Side-chain preferences of a nanobody against a DUF2019 domain

A tryptophan on a helix of the DUF2019 domain-containing protein from Agromyces badenianii marks the site examined here, with a phenylalanine and an aspartate about a turn away. All structures and binding effects described are computed, and none has been measured in the laboratory.

The target sequence is MAQDVEELVAQYRDLLVQRSMESARPSVANKLFDRNHAIHKILRESDEGRRAISGLMDDDVDAVRLAAAVHTLQWDPVAAERVLEDIETGPGLVAFDAKWTLREYRDGNLNLDW

The starting nanobody sequence is EVQLVESGGGLVQPGGSLRLSCTASGMLSNIAAMGWYRQAPGNQRELAATITNSLIIAYADSVKGRFTISRDKNTVYLQMNSLKPEDTAVYYCHLIQLTASGEEEEYWGQGTQVTVSS

Predicted structure:
Amino acid sequence: MAQDVEELVAQYRDLLVQRSMESARPSVANKLFDRNHAIHKILRESDEGRRAISGLMDDDVDAVRLAAAVHTLQWDPVAAERVLEDIETGPGLVAFDAKWTLREYRDGNLNLDW
Amino acid sequence: EVQLVESGGGLVQPGGSLRLSCTASGMLSNIAAMGWYRQAPGNQRELAATITNSLIIAYADSVKGRFTISRDKNTVYLQMNSLKPEDTAVYYCHLIQLTASGEEEEYWGQGTQVTVSS
Repeated sequence: MAQDVEELVAQYRDLLVQRSMESARPSVANKLFDRNHAIHKILRESDEGRRAISGLMDDDVDAVRLAAAVHTLQWDPVAAERVLEDIETGPGLVAFDAKWTLREYRDGNLNLDW
Repeated sequence: EVQLVESGGGLVQPGGSLRLSCTASGMLSNIAAMGWYRQAPGNQRELAATITNSLIIAYADSVKGRFTISRDKNTVYLQMNSLKPEDTAVYYCHLIQLTASGEEEEYWGQGTQVTVSS
């Protein structure tokens, strides 16, 4: 009972790492994403869970860092925007996702309740 | 060049449902986002829904809770439930991909008509 957050954040991270390796199998990648999203919805309900996700904004895996920043927009937009702006300076699809996320967040279009 | 082929539009009564699909083909590279924009007569084209390569999703407020976007490889889907007359528009498939040098390329479909009328 007392360690649910620690176990859940480890699953949160592991699902994102696994998903990043499934580019050739979109249906598997989508299921991993859905499971990560469900865990995020549980974690975001407590201070401890929110801090656990936000701590992953320092992770060394880009997919984890990006997802943690996207979710942290819901409770600490200043910190999350700084991380997304940093990710945006890099190359490739991860940088595009950060730029795109910031734009849609600022326009009020981002949906994290699905 | 990239081609976007939409399907699934049509005429439906208020409260009804439609499912749009759009398949990208041709000289595909790193698809960064796919989505749907719509344009009603006399209005500017506006976002309905978009989804990124990392499956981050955005919806316009006017469709939130009623429309669901999803993507499988080169195909994007829009499930439209609880349709209202104000959803009447031409729906355009939209794709952004990244070139090898990291430049964004944007493509649009020809559009599919959705008409919600009693």

Numbering runs sequentially along each chain and follows no antibody scheme. The binder's CDR2 initially lies against that tryptophan, W100, and the aspartate, D97, while CDR1 and CDR3 meet the target's L93 and F96. Every swap is made in the binder, and each variant is compared with the parent, the best design so far.

The predicted affinity conferred by I57D in CDR2 with L98Y in CDR3 trails far behind the parent's. Binder I57 only grazes the target's W100, L110 and N111, whereas binder L98 rests on target G92, L93 and F96. The variant cannot be placed reliably, so the added charge and the added bulk cannot be judged separately.

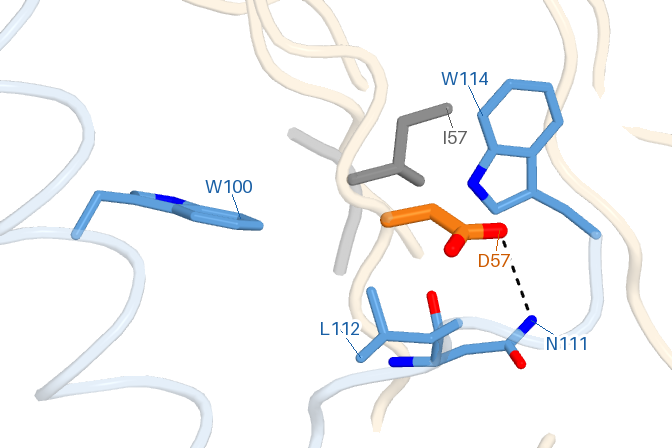
I57D, with the old side chain in gray, the new one in orange, and target W100, N111, L112 and W114 in blue. Dashes in these pictures mark polar contacts in a single prediction; the discussion ignores those that don't recur across predictions.

Set against the parent, T52I in CDR2 is predicted to bind less well. The threonine hydrogen-bonds to target D97 and lies against target W100. Isoleucine has no hydroxyl to offer the aspartate, a plausible cause, although the variant's position is uncertain.

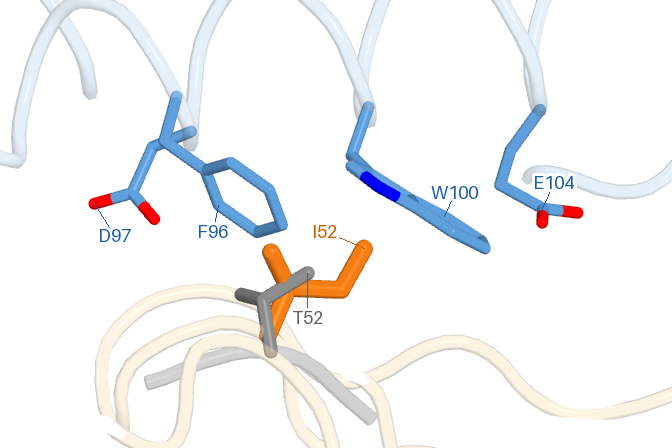
T52I with target F96, D97 and W100.

With L98S, the modelled affinity falls sharply. No dependable arrangement emerges, but a small polar serine seems unlikely to replace the leucine's nonpolar cover over target G92, L93 and F96.

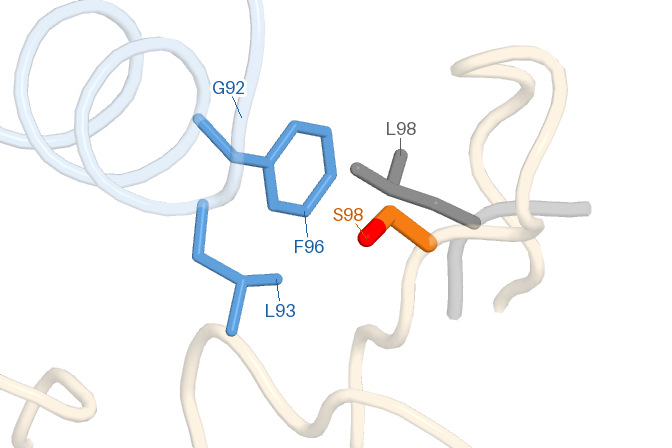
L98S with target G92, L93 and F96.

T52M probably impairs binding, according to the computation. Methionine touches target D97 and W100 but cannot keep threonine's hydrogen bond to the aspartate. Both nonpolar replacements thus suggest that the hydroxyl matters.

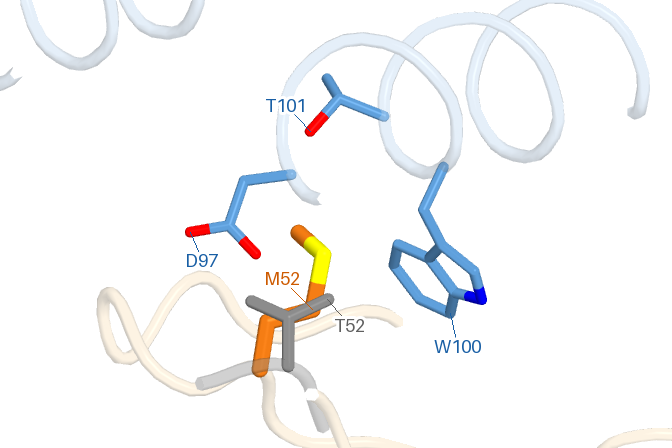
T52M with target D97, W100 and T101.

If the binder undergoes L55R in CDR2, the complex is expected to form far more readily. The leucine lies against target R19 and F33. Arginine keeps F33, reaches target N30 and W114, and forms a salt bridge with target D34, while binder S54 also comes to touch F33. A long chain with a positive tip appears to suit an aromatic surface bordered by an acid. This variant becomes the parent.

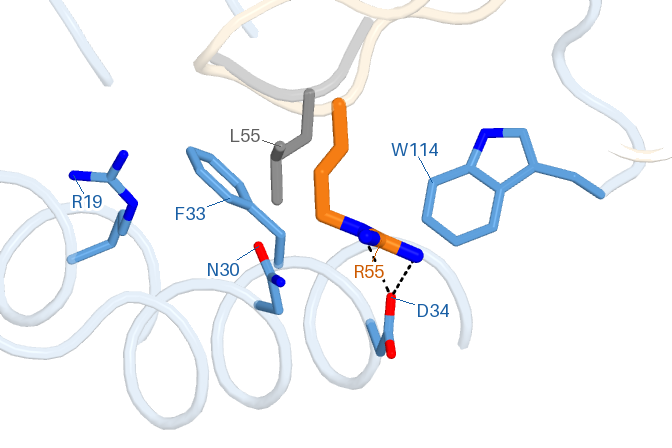
L55R with target R19, N30, F33, D34 and W114.

A32L in CDR1 with A58V in CDR2 is predicted to leave the binder much less able to bind. In the parent, binder A32 touches target F96, and binder A58 touches target E104 and N109. Either larger side chain might crowd the interface, but the modelled complex is too uncertain to say which.

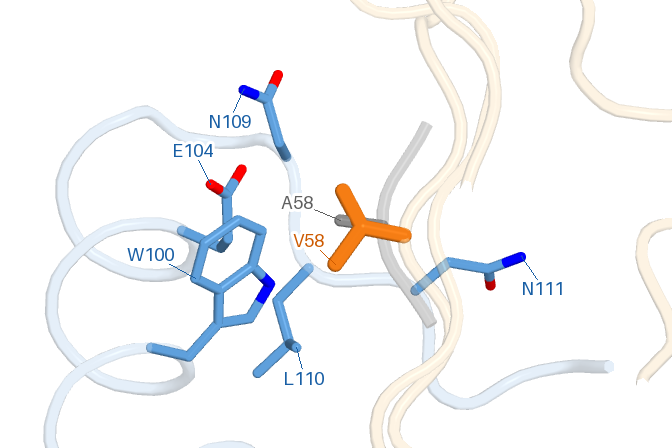
A58V with target W100, E104, N109 and N111.

The computed affinity conferred by N53Y in CDR2 roughly equals the parent's. Asparagine hydrogen-bonds to target R19 through both backbone and side chain. Tyrosine gives up the backbone bond but still bonds to R19 and lays its ring against it and target L93, while binder K64 gains a hydrogen bond to the backbone of target G108. Gains and losses seem to cancel, and N53 stays.

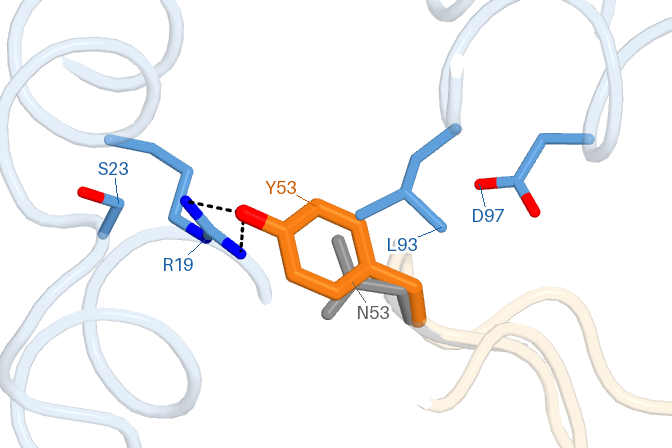
N53Y with target R19, L93 and D97.

A32I compares very poorly with the parent in predicted binding. Isoleucine touches target F96 as alanine does, but binder A33 loses F96 and binder L98 loses target G92. The branched side chain probably props its neighbours away from the target.

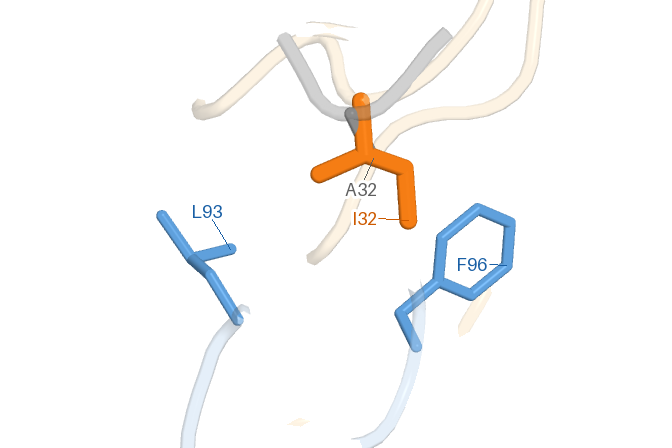
A32I with target L93 and F96.

With A32F and the CDR3 swap E104L, the expected affinity falls steeply. Both original residues touch target F96, and the glutamate also forms a salt bridge with target K99 that leucine cannot make. The variant has no trustworthy placement, and crowding at position 32, the lost charge, or both could be responsible.

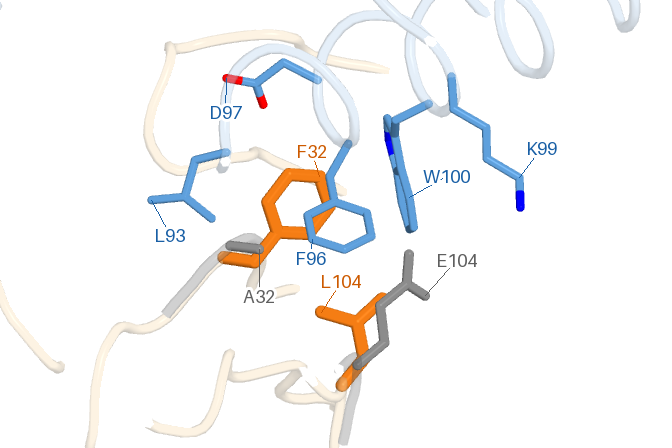
A32F and E104L with target L93, F96, K99 and W100.

L98K is likely to impair binding in the modelled complex. In this parent the leucine touches target G92 and L93, and lysine retains only L93. Its hydrocarbon stem may partly stand in for leucine, but its charge finds no partner.

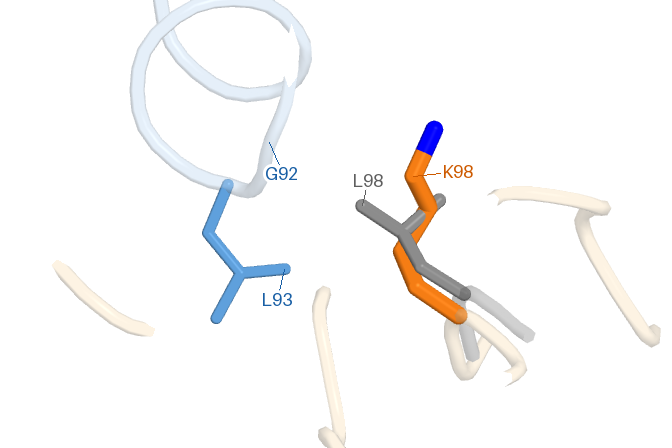
L98K with target G92 and L93.

If the binder takes A33L in CDR1 and S54F in CDR2, the complex is predicted to form more readily. Binder L33 keeps the alanine's contact with target F96 and adds target W100. Serine at 54 touches target F33 and hydrogen-bonds to target D97; phenylalanine keeps F33, bonds to D97 through its backbone, and extends to target L66, L93 and V94. Binder I56 gains target V70, although binder T50 loses its packing on W100. Better filling of nonpolar space is a reasonable explanation, but this variant cannot divide the credit. Both swaps are carried forward.

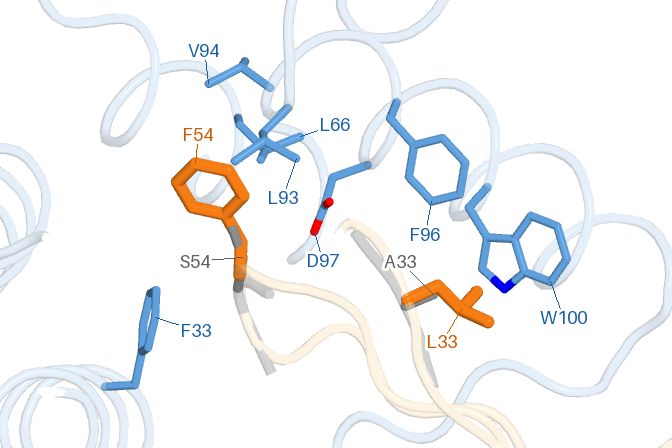
S54F and A33L with target F33, L66, L93, V94, F96 and W100.

The A58F variant is expected to leave the binder about as able to bind as before. The ring adds target W100, T101 and L110 to the alanine's contacts with target E104 and N109. However, binder T50 loses a hydrogen bond to W100 and binder T52 no longer rests on it, which may offset the gain. The parent is retained.

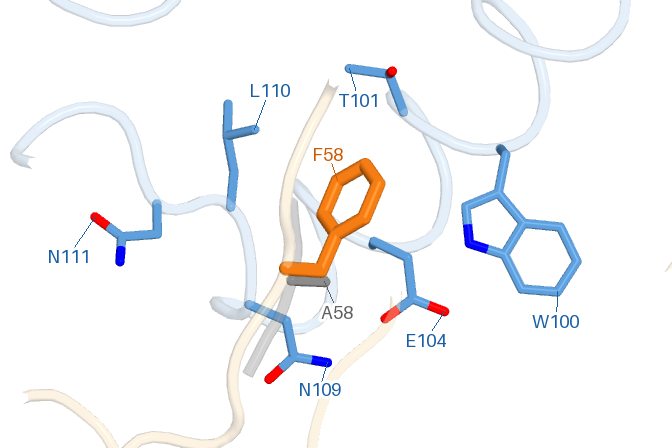
A58F with target W100, T101, E104, N109 and L110.

The predicted affinity conferred by I56Y in CDR2 trails the parent's. Isoleucine contacts target V70, D97 and T101, while tyrosine exchanges D97 for target F33, L66 and W100. Binder F54 loses F33 and binder R55 loses target W114, though each finds another contact, so the ring may be displacing well-seated neighbours.

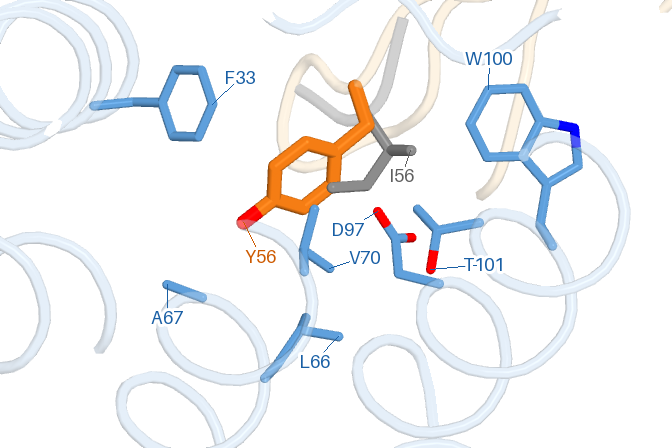
I56Y with target F33, L66, V70, D97 and W100.

Relative to the parent, R55T is computed to bind more weakly. Threonine still touches target F33 and W114 but lacks the salt bridge to target D34. As with the original leucine, this points to the charge pair as arginine's advantage.

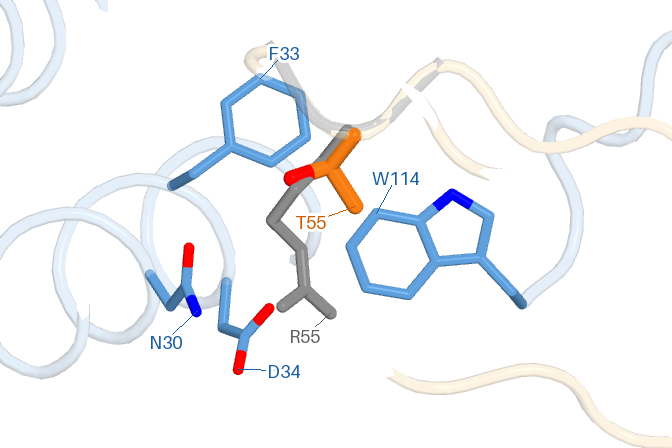
R55T with target F33, D34 and W114.

With F54V, the modelled affinity falls. Valine keeps target F33 and D97 but no longer reaches target L66, L93 or V94, and the hydrogen bonds to D97 from this backbone and from binder T52 both disappear. The large ring appears to fill the pocket and steady the loop around it.

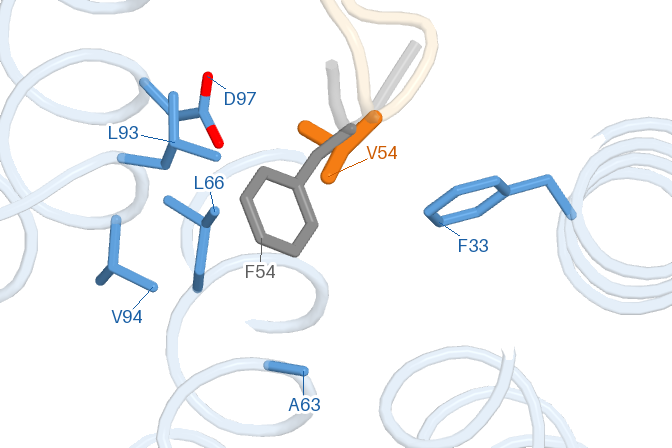
F54V with target F33, L66, L93, V94 and D97.

A58F together with Y59T in CDR2 probably improves the predicted binding. Binder F58 makes the same contacts as when introduced alone, again at the expense of those between binder T50 and T52 and target W100. Threonine at 59 preserves the tyrosine's backbone hydrogen bond with target N109 and its contact with target N111, and adds a hydrogen bond to N111, against which binder I57 now also settles. Since A58F alone makes little difference in the same parent, the gain seems to depend on Y59T, although it may need the phenylalanine beside it. Both swaps enter the parent.

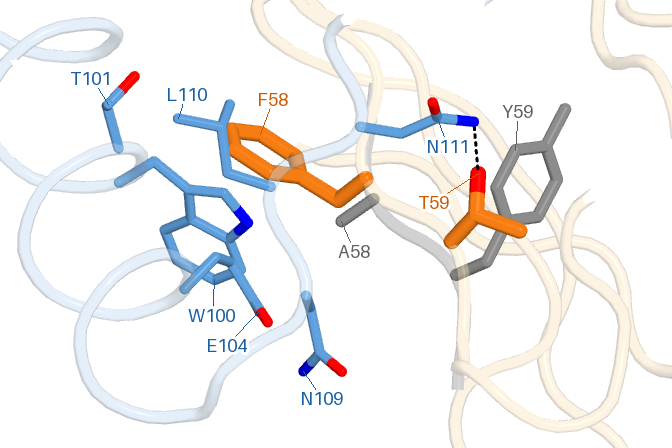
A58F and Y59T with target W100, E104, N109, L110 and N111.

If the binder undergoes I56V and L98Y, the complex is expected to form less readily. Shortening isoleucine to valine loses target L66 and D97, leaving target V70. Tyrosine at 98 covers the same target G92, L93 and F96 as leucine, and binder N53 regains a backbone hydrogen bond to target R19. The contacts cast suspicion on the valine, but neither swap is isolated.

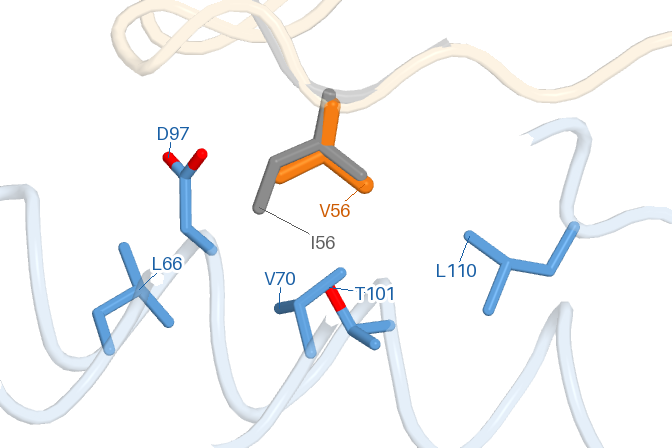
I56V with target L66, V70 and D97.

The best design overall carries A33L, S54F, L55R, A58F and Y59T. It is predicted to bind far better than the starting nanobody, with a confidently modelled interface.

Its sequence is EVQLVESGGGLVQPGGSLRLSCTASGMLSNIALMGWYRQAPGNQRELAATITNFRIIFTADSVKGRFTISRDKNTVYLQMNSLKPEDTAVYYCHLIQLTASGEEEEYWGQGTQVTVSS

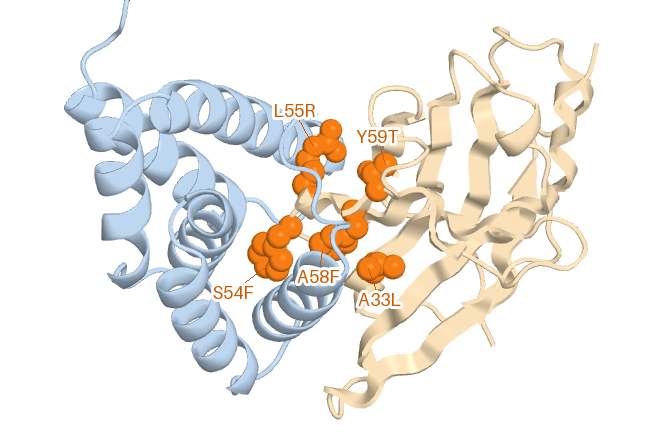
The final complex, with the target in pale blue, the binder in pale orange, and side chains that differ from the start as orange spheres.

The predictions favor a binder whose CDR2 carries much of the interface. Position 54 suits a large aromatic ring among target F33, L66, L93 and V94, and position 55 a long positive side chain that reaches target D34. Threonine at 52 supplies a hydroxyl to target D97, isoleucine fits at 56 beside target V70, and threonine at 59, tested only alongside F58, bonds to target N111. Around target L93, F96 and W100, the favored binder residues are a small alanine at 32, leucine at 98 and, on evidence shared with S54F, leucine at 33. Positions 53 and 58 tolerate aromatic rings without a clear gain from them alone. The predictions argue against bulk at 32, nonpolar replacements at 52, serine or lysine at 98, tyrosine at 56, a smaller residue at 54, and loss of the charge at 55.